# Designing a minibinder for a HEPN domain protein

The target is a HEPN domain-containing protein from Thermoplasmata.

Target sequence: MESDKTEDEKVQEYYNLSLVYLKSAEVSLERGLYEPALFNAIHALELALKSALLKRQPSSWKTHNVGGIFSKLFKSEVNDEDCRRINVILSKYNLPRYPSNYLPDATEIKRDIAFIKRIIYDIIPELIRS

Starting binder sequence: QSYLRRPVDRFASRLGEARRGGSEDELFRLYHSFHRAIFNADDDDDDDDDDDDDDEQLSAAREINEAWLRVLAA

In silico complex, binder last:
């Protein structure tokens, strides 16, 4: 039996799931599983960005250009360098086709995950505050 | 009640079997294939009006991620 969820409940659901994926990325990284670590971190980033998009527009936001729309909607709240780096990461790793396209080295993966972690912990919570 | 419950349970079982085989690439490939199935990431049909499916997809994704963490903890 499904019940209607408020937009704020959905926002929190997306954000909370992003934290679950970020934890999986960190555990995978600790185990030296770099490709799974990156896959989980990018998924976490997309989910966190979707939570912010949904907060700004209360209706469901469906897009495959999450990074581009995020930059457009939040350019007054998030500096241009962070927005650009988000889009570089999302474009570089093209999540639907990721495992067939790239195998970046561990240093690059760690650097990207650290950035994603900062976005999820330091930036997104301020954008989705009730 | 989720229509994804049986696929989630099957994934967890198959992930455990792959872990016992010791192939990290097989484990990740299985994990990735399930995420594609949940989110339909390669199909670009995002104009559909199926918001209720998102709730089931999010729940299934959480369970699969938790199964992944259990395998890593073993």
């Amino acid at each position: 039996m499904e019940s209607d969820k408020t937009e704020d409940e959905k926002v929190q659901e997306y954000y909370n799931l992003s934290l679950v994926y970020l934890k999986s990325a960190e555990v995978s990284l600790e185990r030296g599983l770099y490709e799974p670590a990156l896959f989980n971190a990018i998924h976490a980033l997309e989910l966190a960005l979707k939570s912010a998009l949904l907060k700004r527009q209360p209706s469901s936001w469906k897009t495959h250009n999450v990074g581009g729309i995020f930059s457009k909607l939040f350019k007054s709240e998030v500096n241009d360098e962070d927005c650009r780096r988000i889009n570089v990461i999302l474009s570089k790793y093209n999540l639907p086709r990721y495992p067939s396209n790239y195998l970046p080295d561990a240093t690059e993966i760690k650097r990207d995950i650290a950035f994603i972690k900062r976005i999820i912990y330091d930036i997104i919570p301020e954008l989705i505050r009730s | 009640q989720s229509y994804l419950r049986r696929p989630v349970d099957r994934f967890a079982s198959r992930l455990g079997e792959a872990r016992r085989g010791g192939s990290e690439d097989e484990l990740f490939r299985l994990y990735h294939s399930f995420h594609r199935a949940i989110f339909n990431a390669d199909d670009d049909d995002d104009d559909d009006d199926d918001d209720d499916d998102d709730d089931e997809q999010l729940s299934a994704a959480r369970e699969i991620n938790e199964a992944w963490l259990r395998v890593l903890a073993a």

All structures and changes in binding described here were computed rather than measured.

## 1. F28M and D51E

The first mutant changed F to M at position 28 and D to E at position 51. It came out behind the starting design, the initial baseline, in the prediction. On the binder's second helix, F28 had rested against target E35, P36 and F39, while D51, on the third, only grazed target K10 and S60. The mutant could not be placed reliably, possibly because it lacked the aromatic ring.

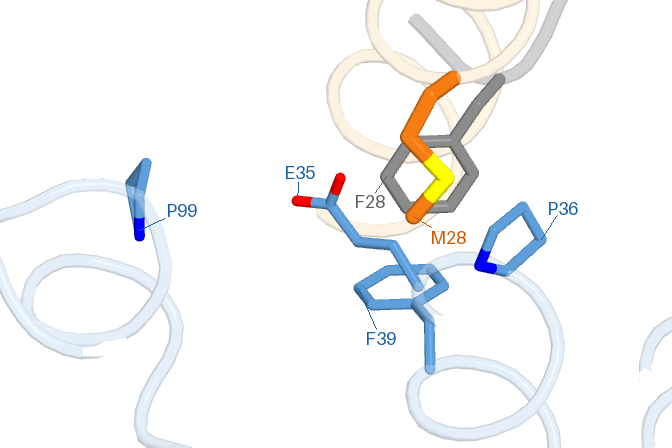
F28M beside target E35, P36 and F39, with the old side chain gray, the new one orange and target residues blue. Each close-up shows one of several predicted models, with close polar atoms joined by dashes; the discussion ignores those that don't recur across predictions.

## 2. D44S and L72Q

D to S at position 44 with L to Q at position 72 was predicted to be tolerated, without improving on the baseline. Loop residue 44 gained a hydrogen bond to target H64. Near the binder's C-terminus, Q72 gave up leucine's packing against target V27 and S28, but kept a backbone hydrogen bond to target R31 and added another bond to it. Gains and losses may have cancelled, and neither mutation was kept.

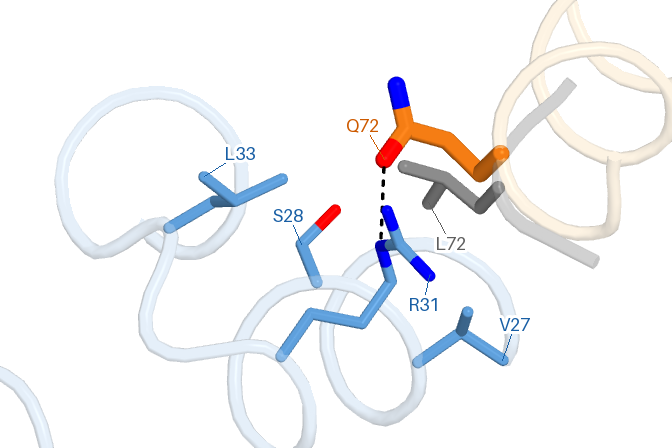
L72Q beside target V27, S28, R31 and L33.

## 3. F28M and L72A

Pairing F to M at position 28 with L to A at position 72 was expected to reduce affinity. The mutations removed the ring lying against target P36 and F39 and most of the side chain touching target V27 and S28. No dependable binding arrangement emerged, so lost packing is only a plausible explanation.

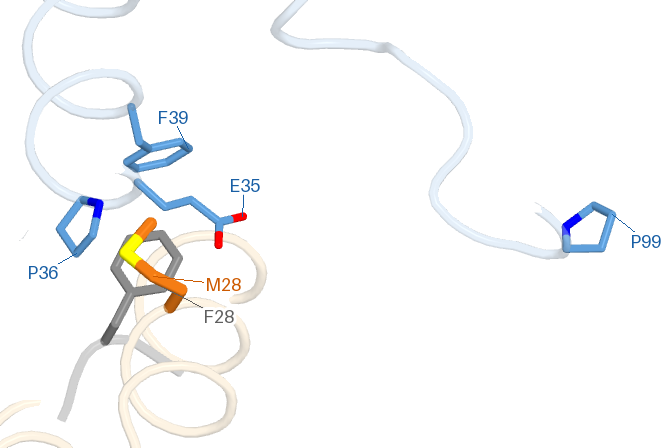
F28M with target E35, P36, F39 and P99.

## 4. D44A and L72K

D to A at position 44 and L to K at position 72 were computed to be unfavorable together. D44 had no lasting target contact, whereas L72 sat beside target V27 and R31. A lysine there might be repelled by the arginine, but the mutant's placement was too uncertain to confirm this.

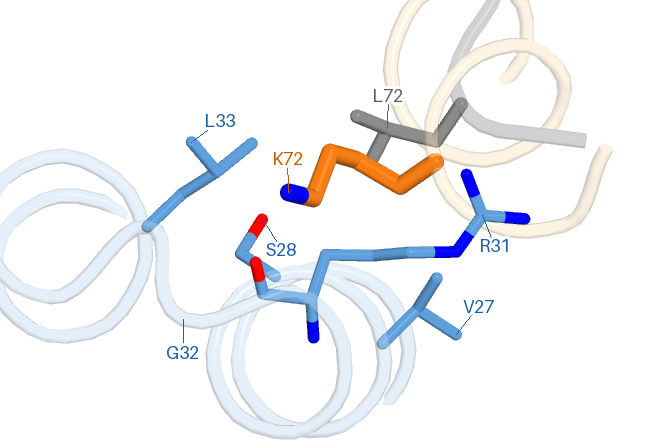
L72K laid onto the baseline's pose, near target V27, S28, R31 and L33.

## 5. D54E and L69V

With D to E at position 54 and L to V at position 69, the mutant came out far ahead in the prediction and became the baseline. Both positions lie on the third helix. D54 had only brushed target Y14, but the longer glutamate hydrogen-bonded to it and lay against both Y14 and target W61. V69 retained leucine's contacts with target S24 and V27 and added K23.

Nearby, binder W68 gained contact with target S24, and binder L72 with target L33. Longer reach at one end of the helix and a closer fit at the other may both have helped.

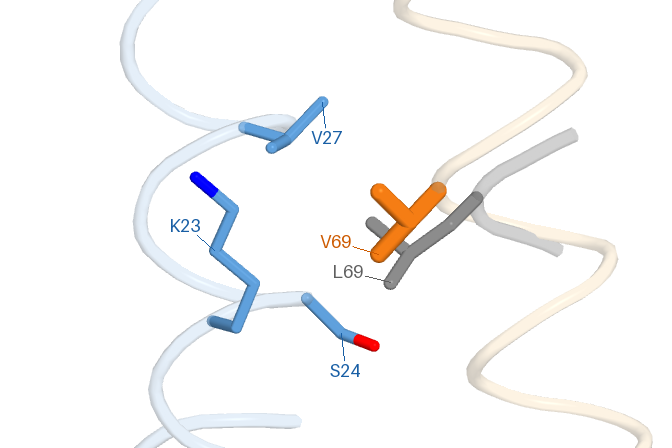
L69V facing target K23, S24 and V27.

## 6. D44A and V69A

D to A at position 44 plus V to A at position 69 was predicted to be severely damaging. Residue 44 had no stable target partner before or after. Where V69 had touched target K23, S24 and V27, alanine hardly reached V27, suggesting that a methyl group is too small to cover this stretch of the target's helix.

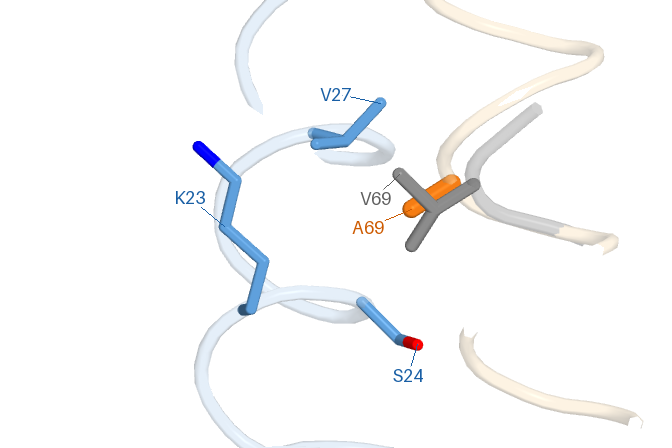
V69A facing target K23, S24 and V27.

## 7. F28W and Q57W

Changing F to W at position 28 and Q to W at position 57 was expected to enhance affinity, and both mutations joined the baseline. W28 preserved the packing against target E35, P36 and F39 and added a hydrogen bond to E35. Tryptophan's ring has an NH donor that phenylalanine's lacks.

On the third helix, Q57 had made no lasting contact, while W57 reached the hydrophobic target residues L17 and L47. Binder L58 lost its own contact with L17, and binder E24 gained a salt bridge to target R31. Either tryptophan, or both, could account for the gain.

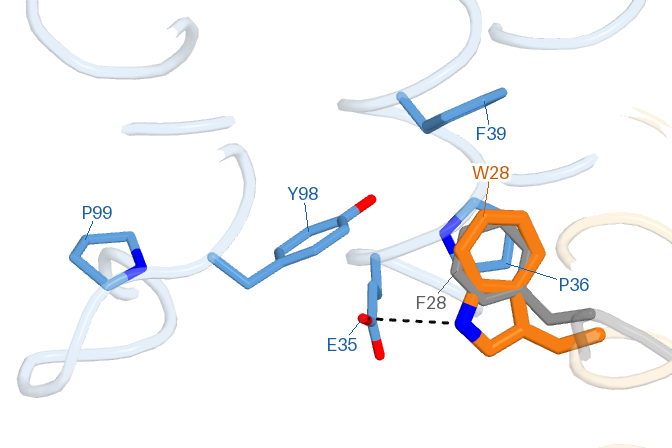
F28W among target E35, P36, F39, Y98 and P99.

## 8. E17R and H35I

E to R at position 17 with H to I at position 35 fell far behind the new baseline in the prediction. E17, on the first helix, had no regular target partner. H35, on the second, had hydrogen-bonded to target Y21 and nestled against target Y21, F39 and H43. Isoleucine offers neither a flat ring nor a polar side chain, which may be why no convincing complex formed in the model.

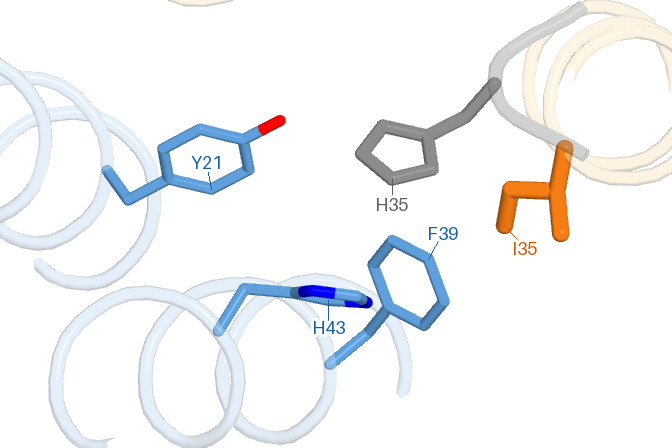
H35I laid onto the baseline's pose, beside target Y21, F39 and H43.

## 9. H35I and D45A

H to I at position 35, now with D to A at position 45, was computed to be strongly unfavorable. Loop residue D45 had not engaged the target consistently, and again the binder's position was unresolved. Two similar results with different accompanying mutations point to the loss of H35's contacts as the likely cause.

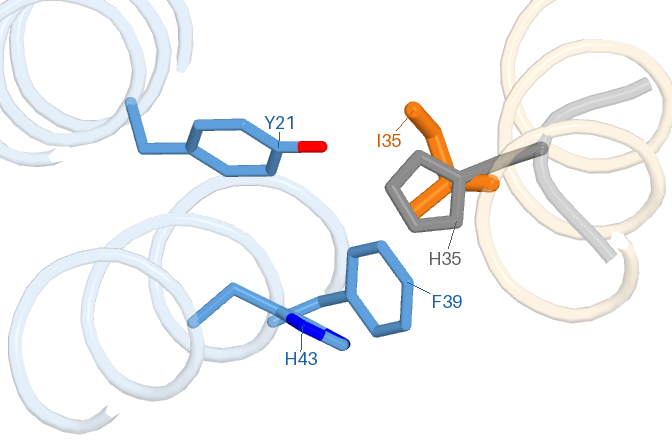
H35I with target Y21, F39 and H43.

## 10. D42E and E54M

A large drop in affinity was expected from D to E at position 42 and E to M at position 54. Loop residue 42 had no lasting contact in either form. In this baseline, E54 made a salt bridge to target K10 and a hydrogen bond to target Y14. Methionine touched target Y14 and W61 but made neither polar interaction, suggesting that packing alone was insufficient. Binder D51 picked up a bridge to K10, while binder W28 lost its hydrogen bond to target E35.

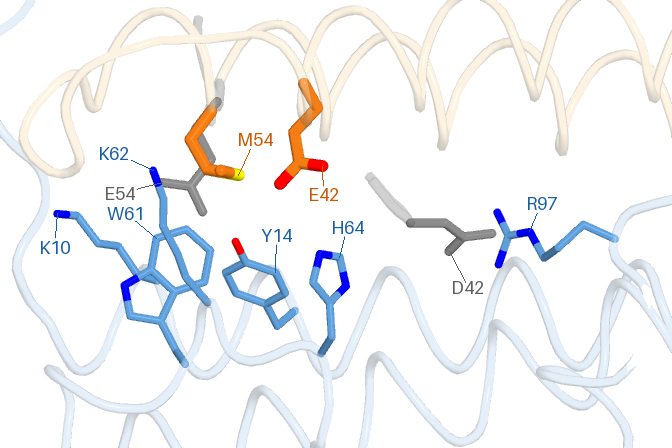
E54M and D42E with target K10, Y14, W61, K62, H64 and R97.

## 11. W28R and W68S

W to R at position 28 and W to S at position 68 were predicted to be highly damaging as a pair. Both tryptophans had leaned against target P36, and W68 had also touched target S24 and hydrogen-bonded to target S28. The mutant had no trustworthy placement. A flexible charged chain and a small polar one probably could not replace those broad rings.

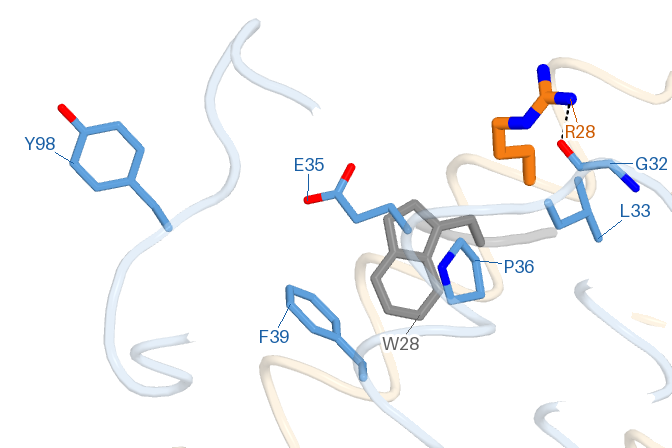
W28R near target L33, E35, P36 and F39.

## 12. H32K and A73R

The mutant carrying H to K at position 32 and A to R at position 73 came out far behind in the prediction. On the second helix, H32 had rested on target F39, whereas lysine only skimmed target E35. Position 73, previously unengaged, gained contact with target V27 and a salt bridge to target E30, but also approached the positive target K23. Lost ring packing, charge repulsion or both may have outweighed the new bridge.

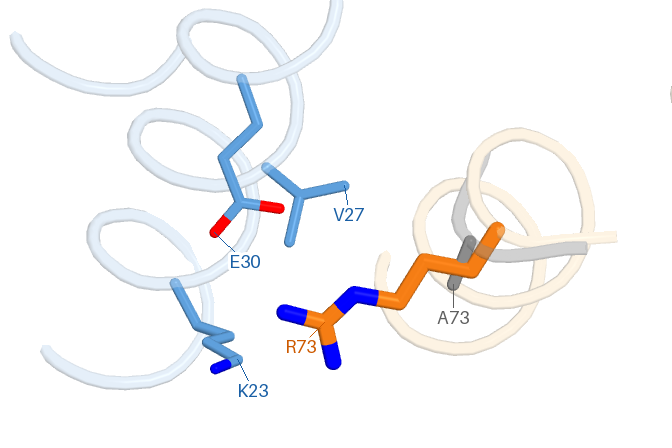
A73R beside target K23, V27 and E30.

## 13. E24K and A41I

E to K at position 24 with A to I at position 41 was expected to reduce affinity. Residue 24, on the second helix, still touched target L33, but reversing its charge removed the salt bridge to target R31. That seems the likelier cause, since loop residue 41 had no stable target contact in either design.

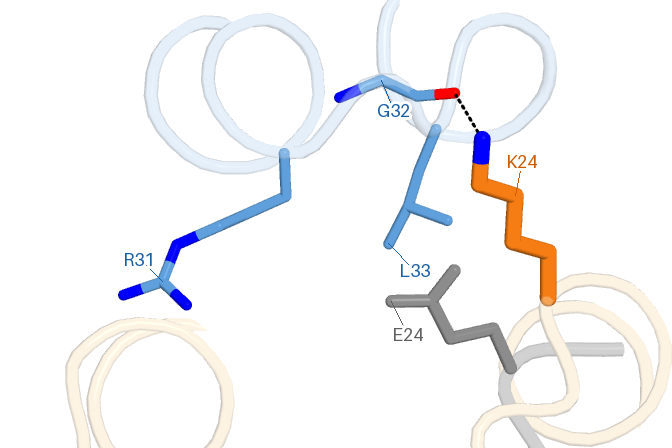
E24K beside target R31, G32 and L33.

## 14. D42E and D47F

D to E at position 42 and D to F at position 47 were computed to be roughly neutral, and the baseline stayed. Both sit in the binder's acidic loop. D47 had made only glancing contact with target K62, and neither new side chain settled on the target, so the added ring apparently had little to contribute.

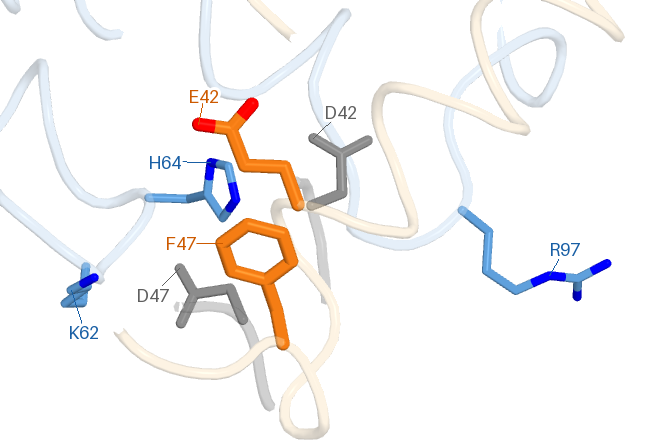
D47F and D42E with target K62, H64 and R97.

## 15. E24A and H35Y

Combining E to A at position 24 with H to Y at position 35 was predicted to be very damaging. A24 kept contact with target L33 but lost the bridge to target R31. Y35 retained histidine's partners, including the hydrogen bond to target Y21, although binder Y31 lost its packing against target N40. The larger ring may have disturbed the fit, but the contacts do not fully explain so large a drop.

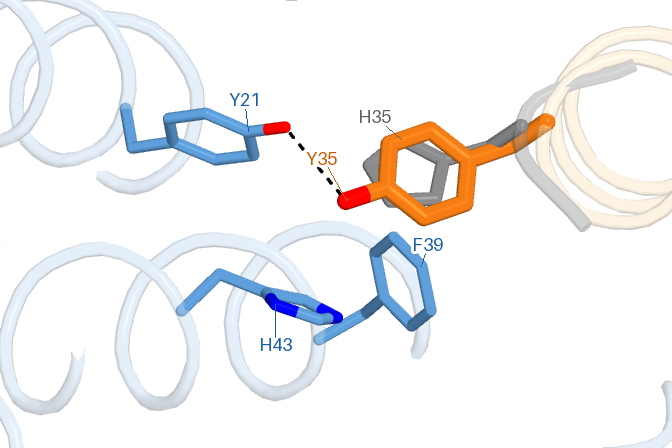
H35Y among target Y21, F39 and H43.

## 16. L58F and L72I

L to F at position 58 and L to I at position 72 came out behind in the prediction. On the third helix, F58 reached target E13 and L17 as well as Y14, but binder E54 lost its bridge to target K10 and its packing against Y14. I72 no longer packed against target S28 or R31, and binder E24 lost its bridge to R31. These losses may have cost more than the new contacts returned.

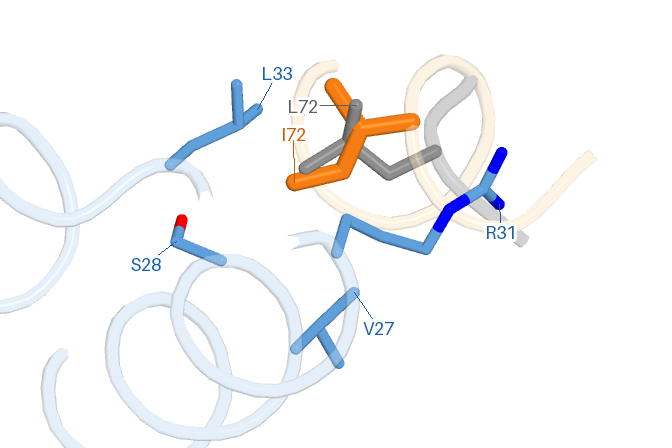
L72I beside target V27, S28, R31 and L33.

## What this target wants from a binder

The best design was mutant 7, which carried D54E, L69V, F28W and Q57W and came out far ahead of the start in the prediction.

Final binder sequence: QSYLRRPVDRFASRLGEARRGGSEDELWRLYHSFHRAIFNADDDDDDDDDDDDEDEWLSAAREINEAWVRVLAA

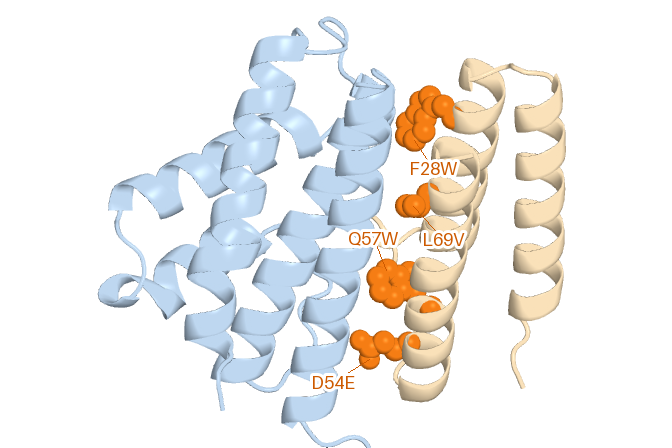
The final complex, with the target pale blue, the binder pale orange and side chains that differ from the start as orange spheres.

The predictions favor an interface carried by the binder's second and third helices. On the second, they favor rings at 28, 31, 32 and 35 gathered around target F39, with tryptophan at 28 also bonding to target E35. Histidine appears preferred at 35, since every mutant with isoleucine or tyrosine there did far worse. Glutamate at 24 complements target R31.

On the third helix, the predictions favor glutamate at 54 to reach target K10 and Y14, a large hydrophobic ring at 57 over target L17 and L47, and tryptophan at 68 against target S24 and P36. Valine at 69 and leucine at 72 suit the surface around target V27, although a mutant with glutamine at 72 was tolerated.

The predictions argue against trimming these packing residues to alanine or serine, and against positive charges at 24, 28, 32, 72 or 73. Mutants with changes in the acidic loop brought no gain. Because every mutant carried two mutations, each single-position preference remains an inference.